Designing a minibinder against Campylobacter jejuni nicotinate-nucleotide adenylyltransferase

The target was a probable nicotinate-nucleotide adenylyltransferase from Campylobacter jejuni subsp. jejuni serotype O:6. The site consisted mostly of loops and helices, mixing charged side chains with aromatic and proline surfaces. All structures and binding outcomes here were computed, not measured.

Target sequence: MKIALFGGSFDPPHNGHNSVVLEALEKLDIDKLIIMPTYINPFKQSFSADEKQRFLWVKKLWGHLPKVEICDFETKQKRPVPSIESVKYLYKLYNPSKFYLLIGADHLEKLHLWHDFEKLNSLVEFVIANRNDIEIPKNFKDLKTDKKIASSFIRNTLNTNEVCEEIKDEVKKYYEKLQKN

Starting binder, 94 residues: GPELYRRVLQKEADDFRRQLEEARRAARALARAGELDEAESRLYYMREQRGEYRDDFRLMADGVGDAEEFQRFLRRFDEDADRLLAEAFAEIRS

In silico complex, binder last:
Amino acid sequence: MKIALFGGSFDPPHNGHNSVVLEALEKLDIDKLIIMPTYINPFKQSFSADEKQRFLWVKKLWGHLPKVEICDFETKQKRPVPSIESVKYLYKLYNPSKFYLLIGADHLEKLHLWHDFEKLNSLVEFVIANRNDIEIPKNFKDLKTDKKIASSFIRNTLNTNEVCEEIKDEVKKYYEKLQKN
Amino acid sequence: GPELYRRVLQKEADDFRRQLEEARRAARALARAGELDEAESRLYYMREQRGEYRDDFRLMADGVGDAEEFQRFLRRFDEDADRLLAEAFAEIRS
Repeated sequence: MKIALFGGSFDPPHNGHNSVVLEALEKLDIDKLIIMPTYINPFKQSFSADEKQRFLWVKKLWGHLPKVEICDFETKQKRPVPSIESVKYLYKLYNPSKFYLLIGADHLEKLHLWHDFEKLNSLVEFVIANRNDIEIPKNFKDLKTDKKIASSFIRNTLNTNEVCEEIKDEVKKYYEKLQKN
Repeated sequence: GPELYRRVLQKEADDFRRQLEEARRAARALARAGELDEAESRLYYMREQRGEYRDDFRLMADGVGDAEEFQRFLRRFDEDADRLLAEAFAEIRS
């Protein structure tokens, strides 16, 4: 089985994330795309949707897709989870012959400092979700997307134009409620 | 307008610093309890978050309008994050 992991906060999920999901399903030779929301620190809750809400949004957007699985491993730990732990978990679950790990381009400079990087690098092939026109080393696959959308901008401005239509109104209402003072 | 983007960038950088400070406190408490692997795990997670925040910042760079101002913001963020993480790791490994 060949798998890909797309981790993120999805706070909220938006058209940029959707572009990455669709590009991964089209361009990568995979049997399954695992979408895994991260744990978010409780002190960040005033700016962030809680884990249950983010899981529901991600599931509503992509849970119906044939090759997509929404995974709650990281959120269930109730603590921060480095990528190596999630990768090892998915190895136990799927025993993959190929494992793609999707990351943003801004991770590349310090990627070698990630927890247990040598082991992680032996277990996965990194794939770059290149949303920023950053030059990518030739040895990396990239999934190009032209959607420059930041979740933090959506949260702080309530501009939901680039939130996926299926959840756009509920996303706006949710963050409006959180940002009352 | 550019001012809105600058405010969002600063607010998010402050949020990252707040999260890093909490991770440092949690790691210290875990190390004192003899759980060094878990303590380091909390700090390694913040290294991953550093990249996620940077990616989000860069998606807002055009909104700032002044490329040199954005690069100065990003350098300040990088320097603070790298220094604080190095201090936090040293503290729990001593």

The binder's first helix lay against target F153, N156 and the F43–K44 loop. Its second helix made most of the contacts, running from target P80 past W114 and D106 to A150. Each variant was compared with its parent, the best design up to that point.

1. Changing S to A at position 41, G to D at position 51 and L to D at position 59 gave weaker predicted binding, so the parent stayed. Binder A41 lost the hydrogen bond to target E85, while D51 reached target H107 and W114. Binder D59 formed a salt bridge with target R131, which the leucine had rested against. The new polar contacts apparently did not offset the costs, but no single change could be blamed.

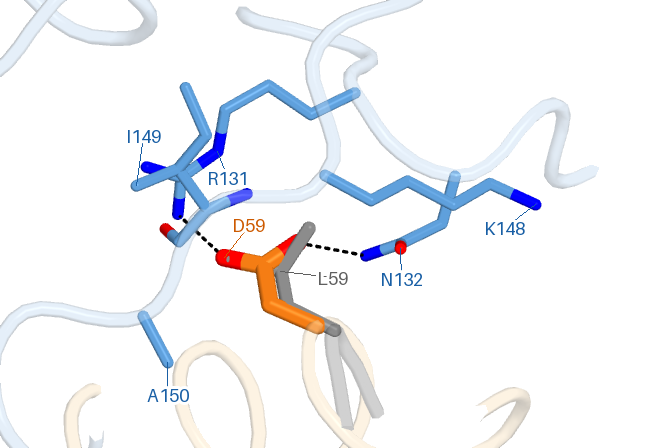
L to D at position 59, with the old side chain gray, the new one orange, and target R131, N132, K148, I149 and A150 blue. Here and below, any dashes link polar atoms that lie close in one sampled model; the text follows the consensus of the predictions, so the two can differ.

2. With E to D at position 52, the binder was predicted to perform like the parent. The shorter acid gained a hydrogen bond to target H107, while binder D55 lost its salt bridge to target R131, perhaps an even trade. The change was not kept.

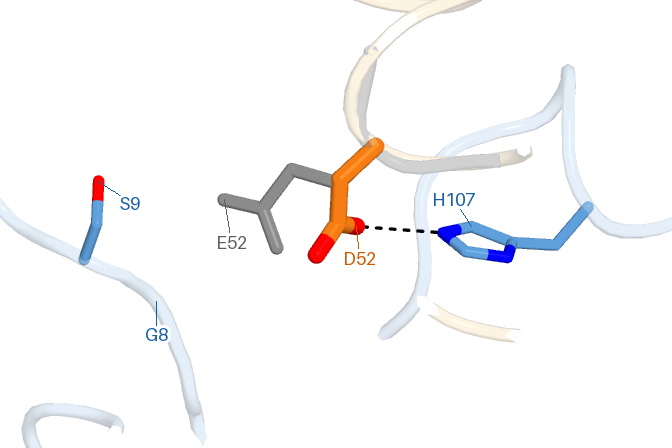
E to D at position 52, beside target G8, S9 and H107.

3. When M to L at position 60 was introduced, the computed verdict was essentially no change. Both side chains sat against target A150 and F153, suggesting that either hydrophobic residue suited this patch. Methionine stayed.

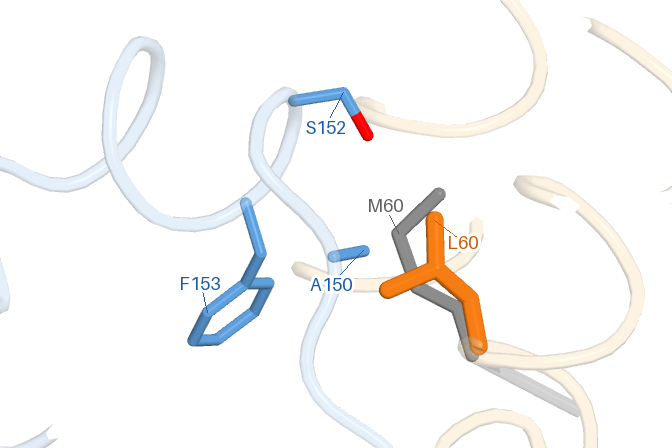
M to L at position 60, with target A150, S152 and F153.

4. G to Y at position 51 was flagged for a large predicted loss of affinity and was dropped. The glycine had only grazed target D106 and H107, whereas the ring pressed against both and against target K110. Binder E48 also stopped packing against target S83, so the added bulk may have disturbed how the second helix sat.

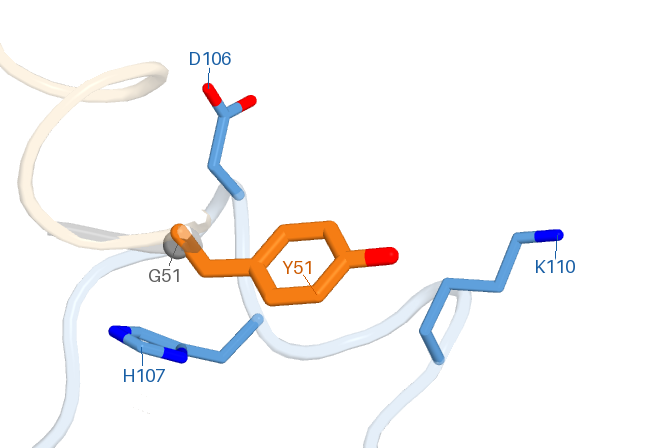
G to Y at position 51, among target D106, H107 and K110.

5. Next came Y to F at position 45, R to N at position 54 and D to Y at position 56. The predicted call was much reduced binding, and the parent stood. Binder F45 lost a hydrogen bond to the target Y39 backbone, and N54 lost the salt bridge to target D106. Binder Y56 gave up the aspartate's hydrogen bonds to target S151 and S152. A small carboxylate suits the exposed backbone at the start of a helix, making that loss a plausible but unisolated cause.

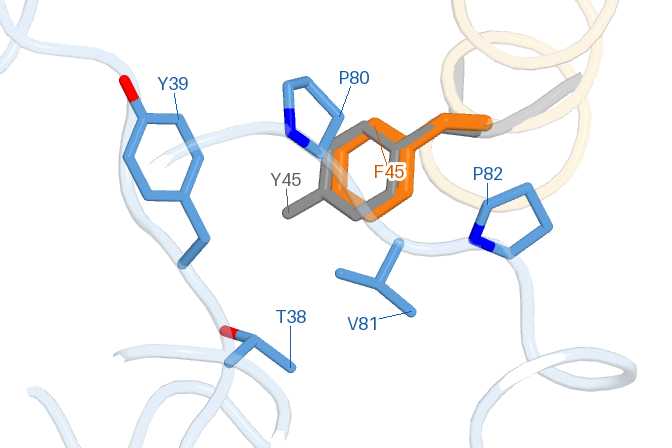
Y to F at position 45, with target T38, Y39, P80, V81 and P82.

6. In the variant with R to N at position 58, the modelled interaction was preserved. A hydrogen bond replaced the salt bridge to target D106, and packing against target N132 and I134 disappeared. A positive charge seemed dispensable here, though the parent's arginine was retained.

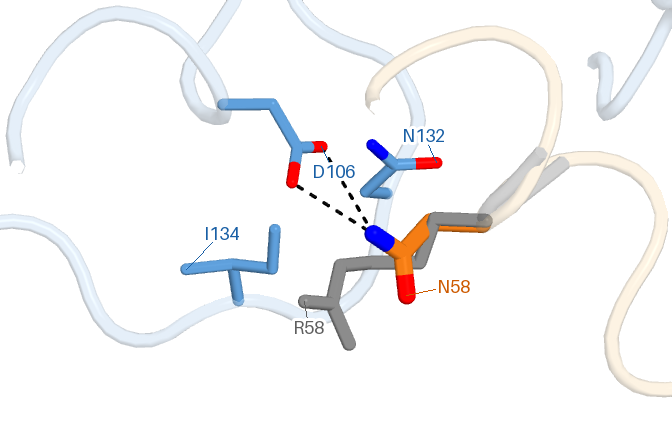
R to N at position 58, near target D106, N132 and I134.

7. Changing R to Y at position 42, Y to S at position 44 and G to E at position 51 was predicted to leave binding far weaker. Binder Y42 still lay on target P80, but S44 lost the ring's packing against target W114 and H115. Binder E51 pressed on target D106 and H107, and binder E48 lost its hydrogen bonds to target S83. Lost aromatic contact and crowding at position 51 could both have contributed. The variant was set aside.

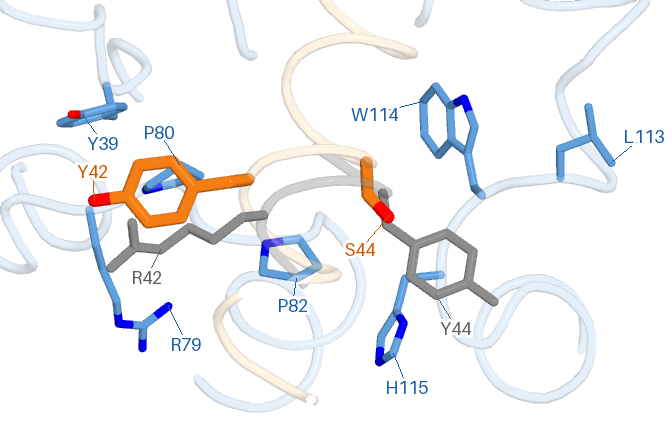
Y to S at position 44 and R to Y at position 42, with target residues including P80, W114 and H115.

8. With E to V at position 22, R to W at position 47 and D to Y at position 56, the binder was predicted to fall far short of the parent, which stayed. The original residues had contacted target F43, L113 and A150–S152, respectively. The variant could not be placed reliably on the target, so its contacts offered no explanation, although it shared Y56 with variant 5.

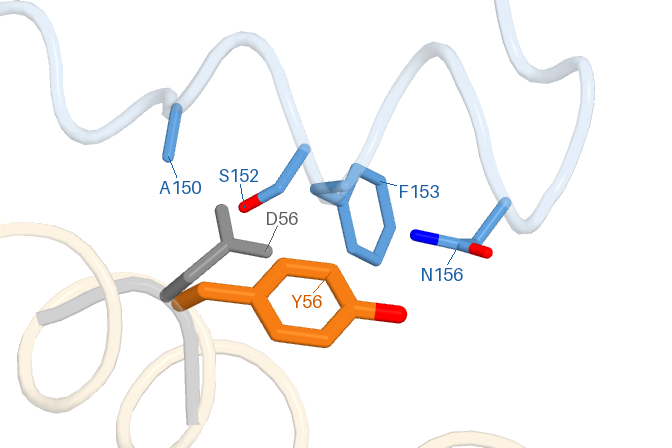
D to Y at position 56, with the old binder overlaid on the new pose near target A150, S152, F153 and N156.

9. When R to Y at position 42 was introduced alone, the computed verdict was improvement, and this became the parent. Both residues packed against target P80, and binder Y45 gained contact with target Y39. An aromatic face often fits a proline ring well, which may explain the gain. In variant 7, the accompanying changes had apparently masked this benefit.

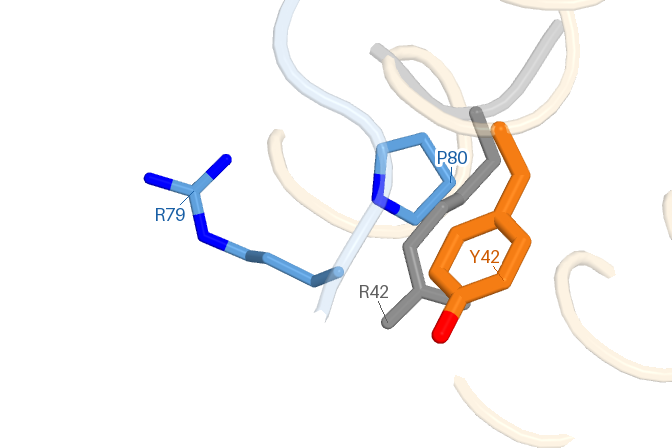
R to Y at position 42, beside target R79 and P80.

10. K to I at position 11, Q to E at position 19 and E to A at position 22 were together flagged as neutral for predicted affinity and were not kept. Binder I11 lost the hydrogen bond to target N156, E19 maintained contact with target N41 and K44, and A22 only brushed target F43. These first-helix positions seemed tolerant.

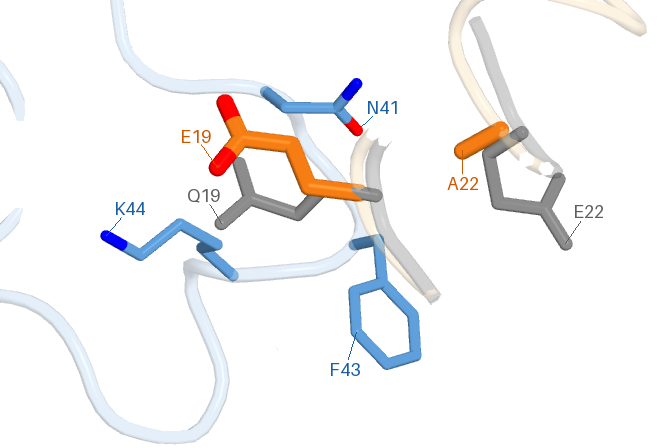
Q to E at position 19 and E to A at position 22, with target N41, F43 and K44.

11. Next came Y to F at position 42, R to K at position 58 and L to W at position 59. The prediction was sharply reduced binding, so the parent remained. Binder F42 still contacted target P80, and K58 kept the salt bridge to target D106. Binder W59 lost the leucine's contacts with target R131 and N132 and reached target F153, which binder V8 no longer packed against. The bulky tryptophan was the likeliest cause, though it was not tested alone.

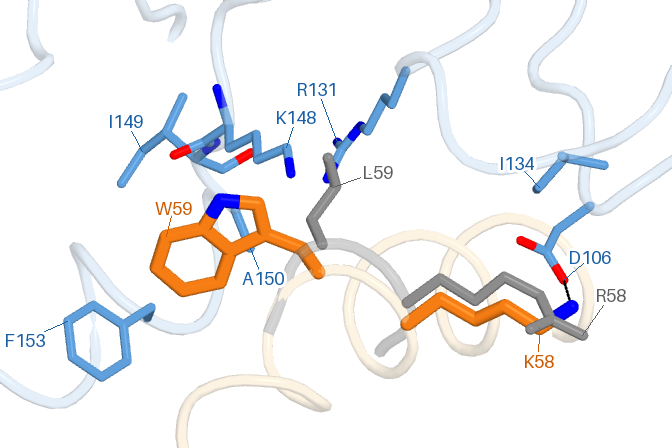
L to W at position 59 and R to K at position 58, with target residues including D106, R131, K148 and F153.

12. In the variant with Y to F at position 45, the modelled interaction was slightly strengthened, making it the parent. The ring stayed on target P80 but lost its packing and backbone hydrogen bond with target Y39. These contacts did not explain the small gain, but the result suggested that variant 5 had suffered from its other changes.

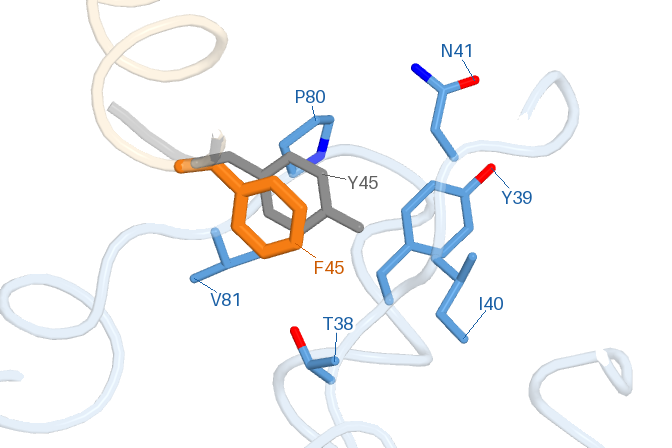
Y to F at position 45, with target T38 through N41, P80 and V81.

13. K to I at position 11, on its own, was expected to leave binding about as tight and was not kept. The isoleucine lost the lysine's hydrogen bond to target N156 and its contact with target F47, so neither appeared to contribute much.

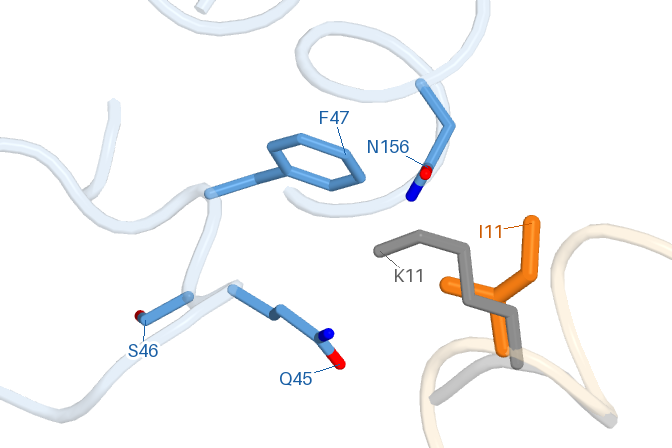
K to I at position 11, near target Q45, S46, F47 and N156.

14. With E to A at position 22, R to I at position 47 and L to G at position 59, the binder was predicted to outperform the parent, and all three changes were kept. Binder A22 still touched target F43. Binder I47 lost a hydrogen bond to the backbone of target L113 but offered that leucine a hydrophobic partner. Binder G59 gave up most contact with the target's R131 and K148–A150 loops, while binder V8 and E52 gained packing against target S152 and G8, respectively. Less bulk may have let the helices settle better, but the credit belonged to the combination.

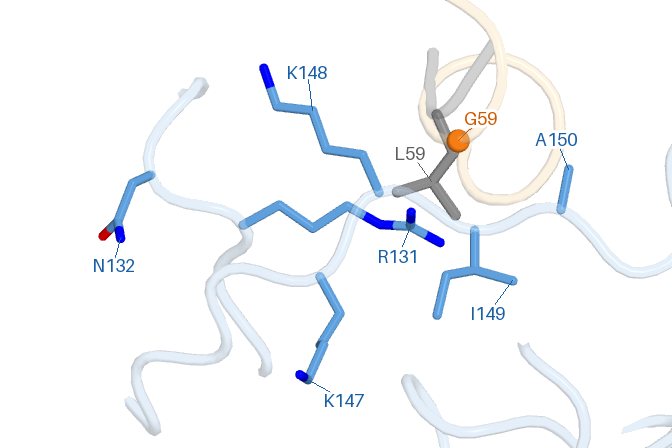
L to G at position 59, with target R131, N132 and K147 through A150.

Variant 14 was the best overall, with a confidently modelled interface and far better predicted binding than the start. Its changed residues were A22, Y42, F45, I47 and G59.

Final sequence: GPELYRRVLQKEADDFRRQLEAARRAARALARAGELDEAESYLYFMIEQRGEYRDDFRGMADGVGDAEEFQRFLRRFDEDADRLLAEAFAEIRS

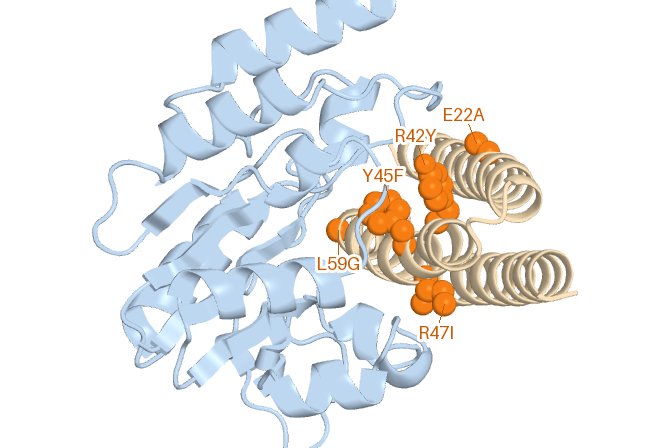
The final complex, with the target pale blue, the binder pale orange and side chains that differ from the start as orange spheres.

The predictions favored aromatic residues against target P80: tyrosine at binder position 42 and, slightly, phenylalanine at 45. They favored A22, I47 and G59 as a set. The best design also retained binder Y44 against target W114 and H115, acids at 48 and 56 hydrogen-bonding to target S83 and S151–S152, R54 paired with target D106, and hydrophobic residues at 4, 5, 8 and 60 around target F153, although their separate contributions were not established.

Binder positions 11, 19, 52, 58 and 60 each tolerated a substitution. The predictions favored keeping glycine at 51, where tyrosine was costly, and disfavored combinations containing an acid at 51, serine at 44, tyrosine at 56, or aspartate or tryptophan at 59.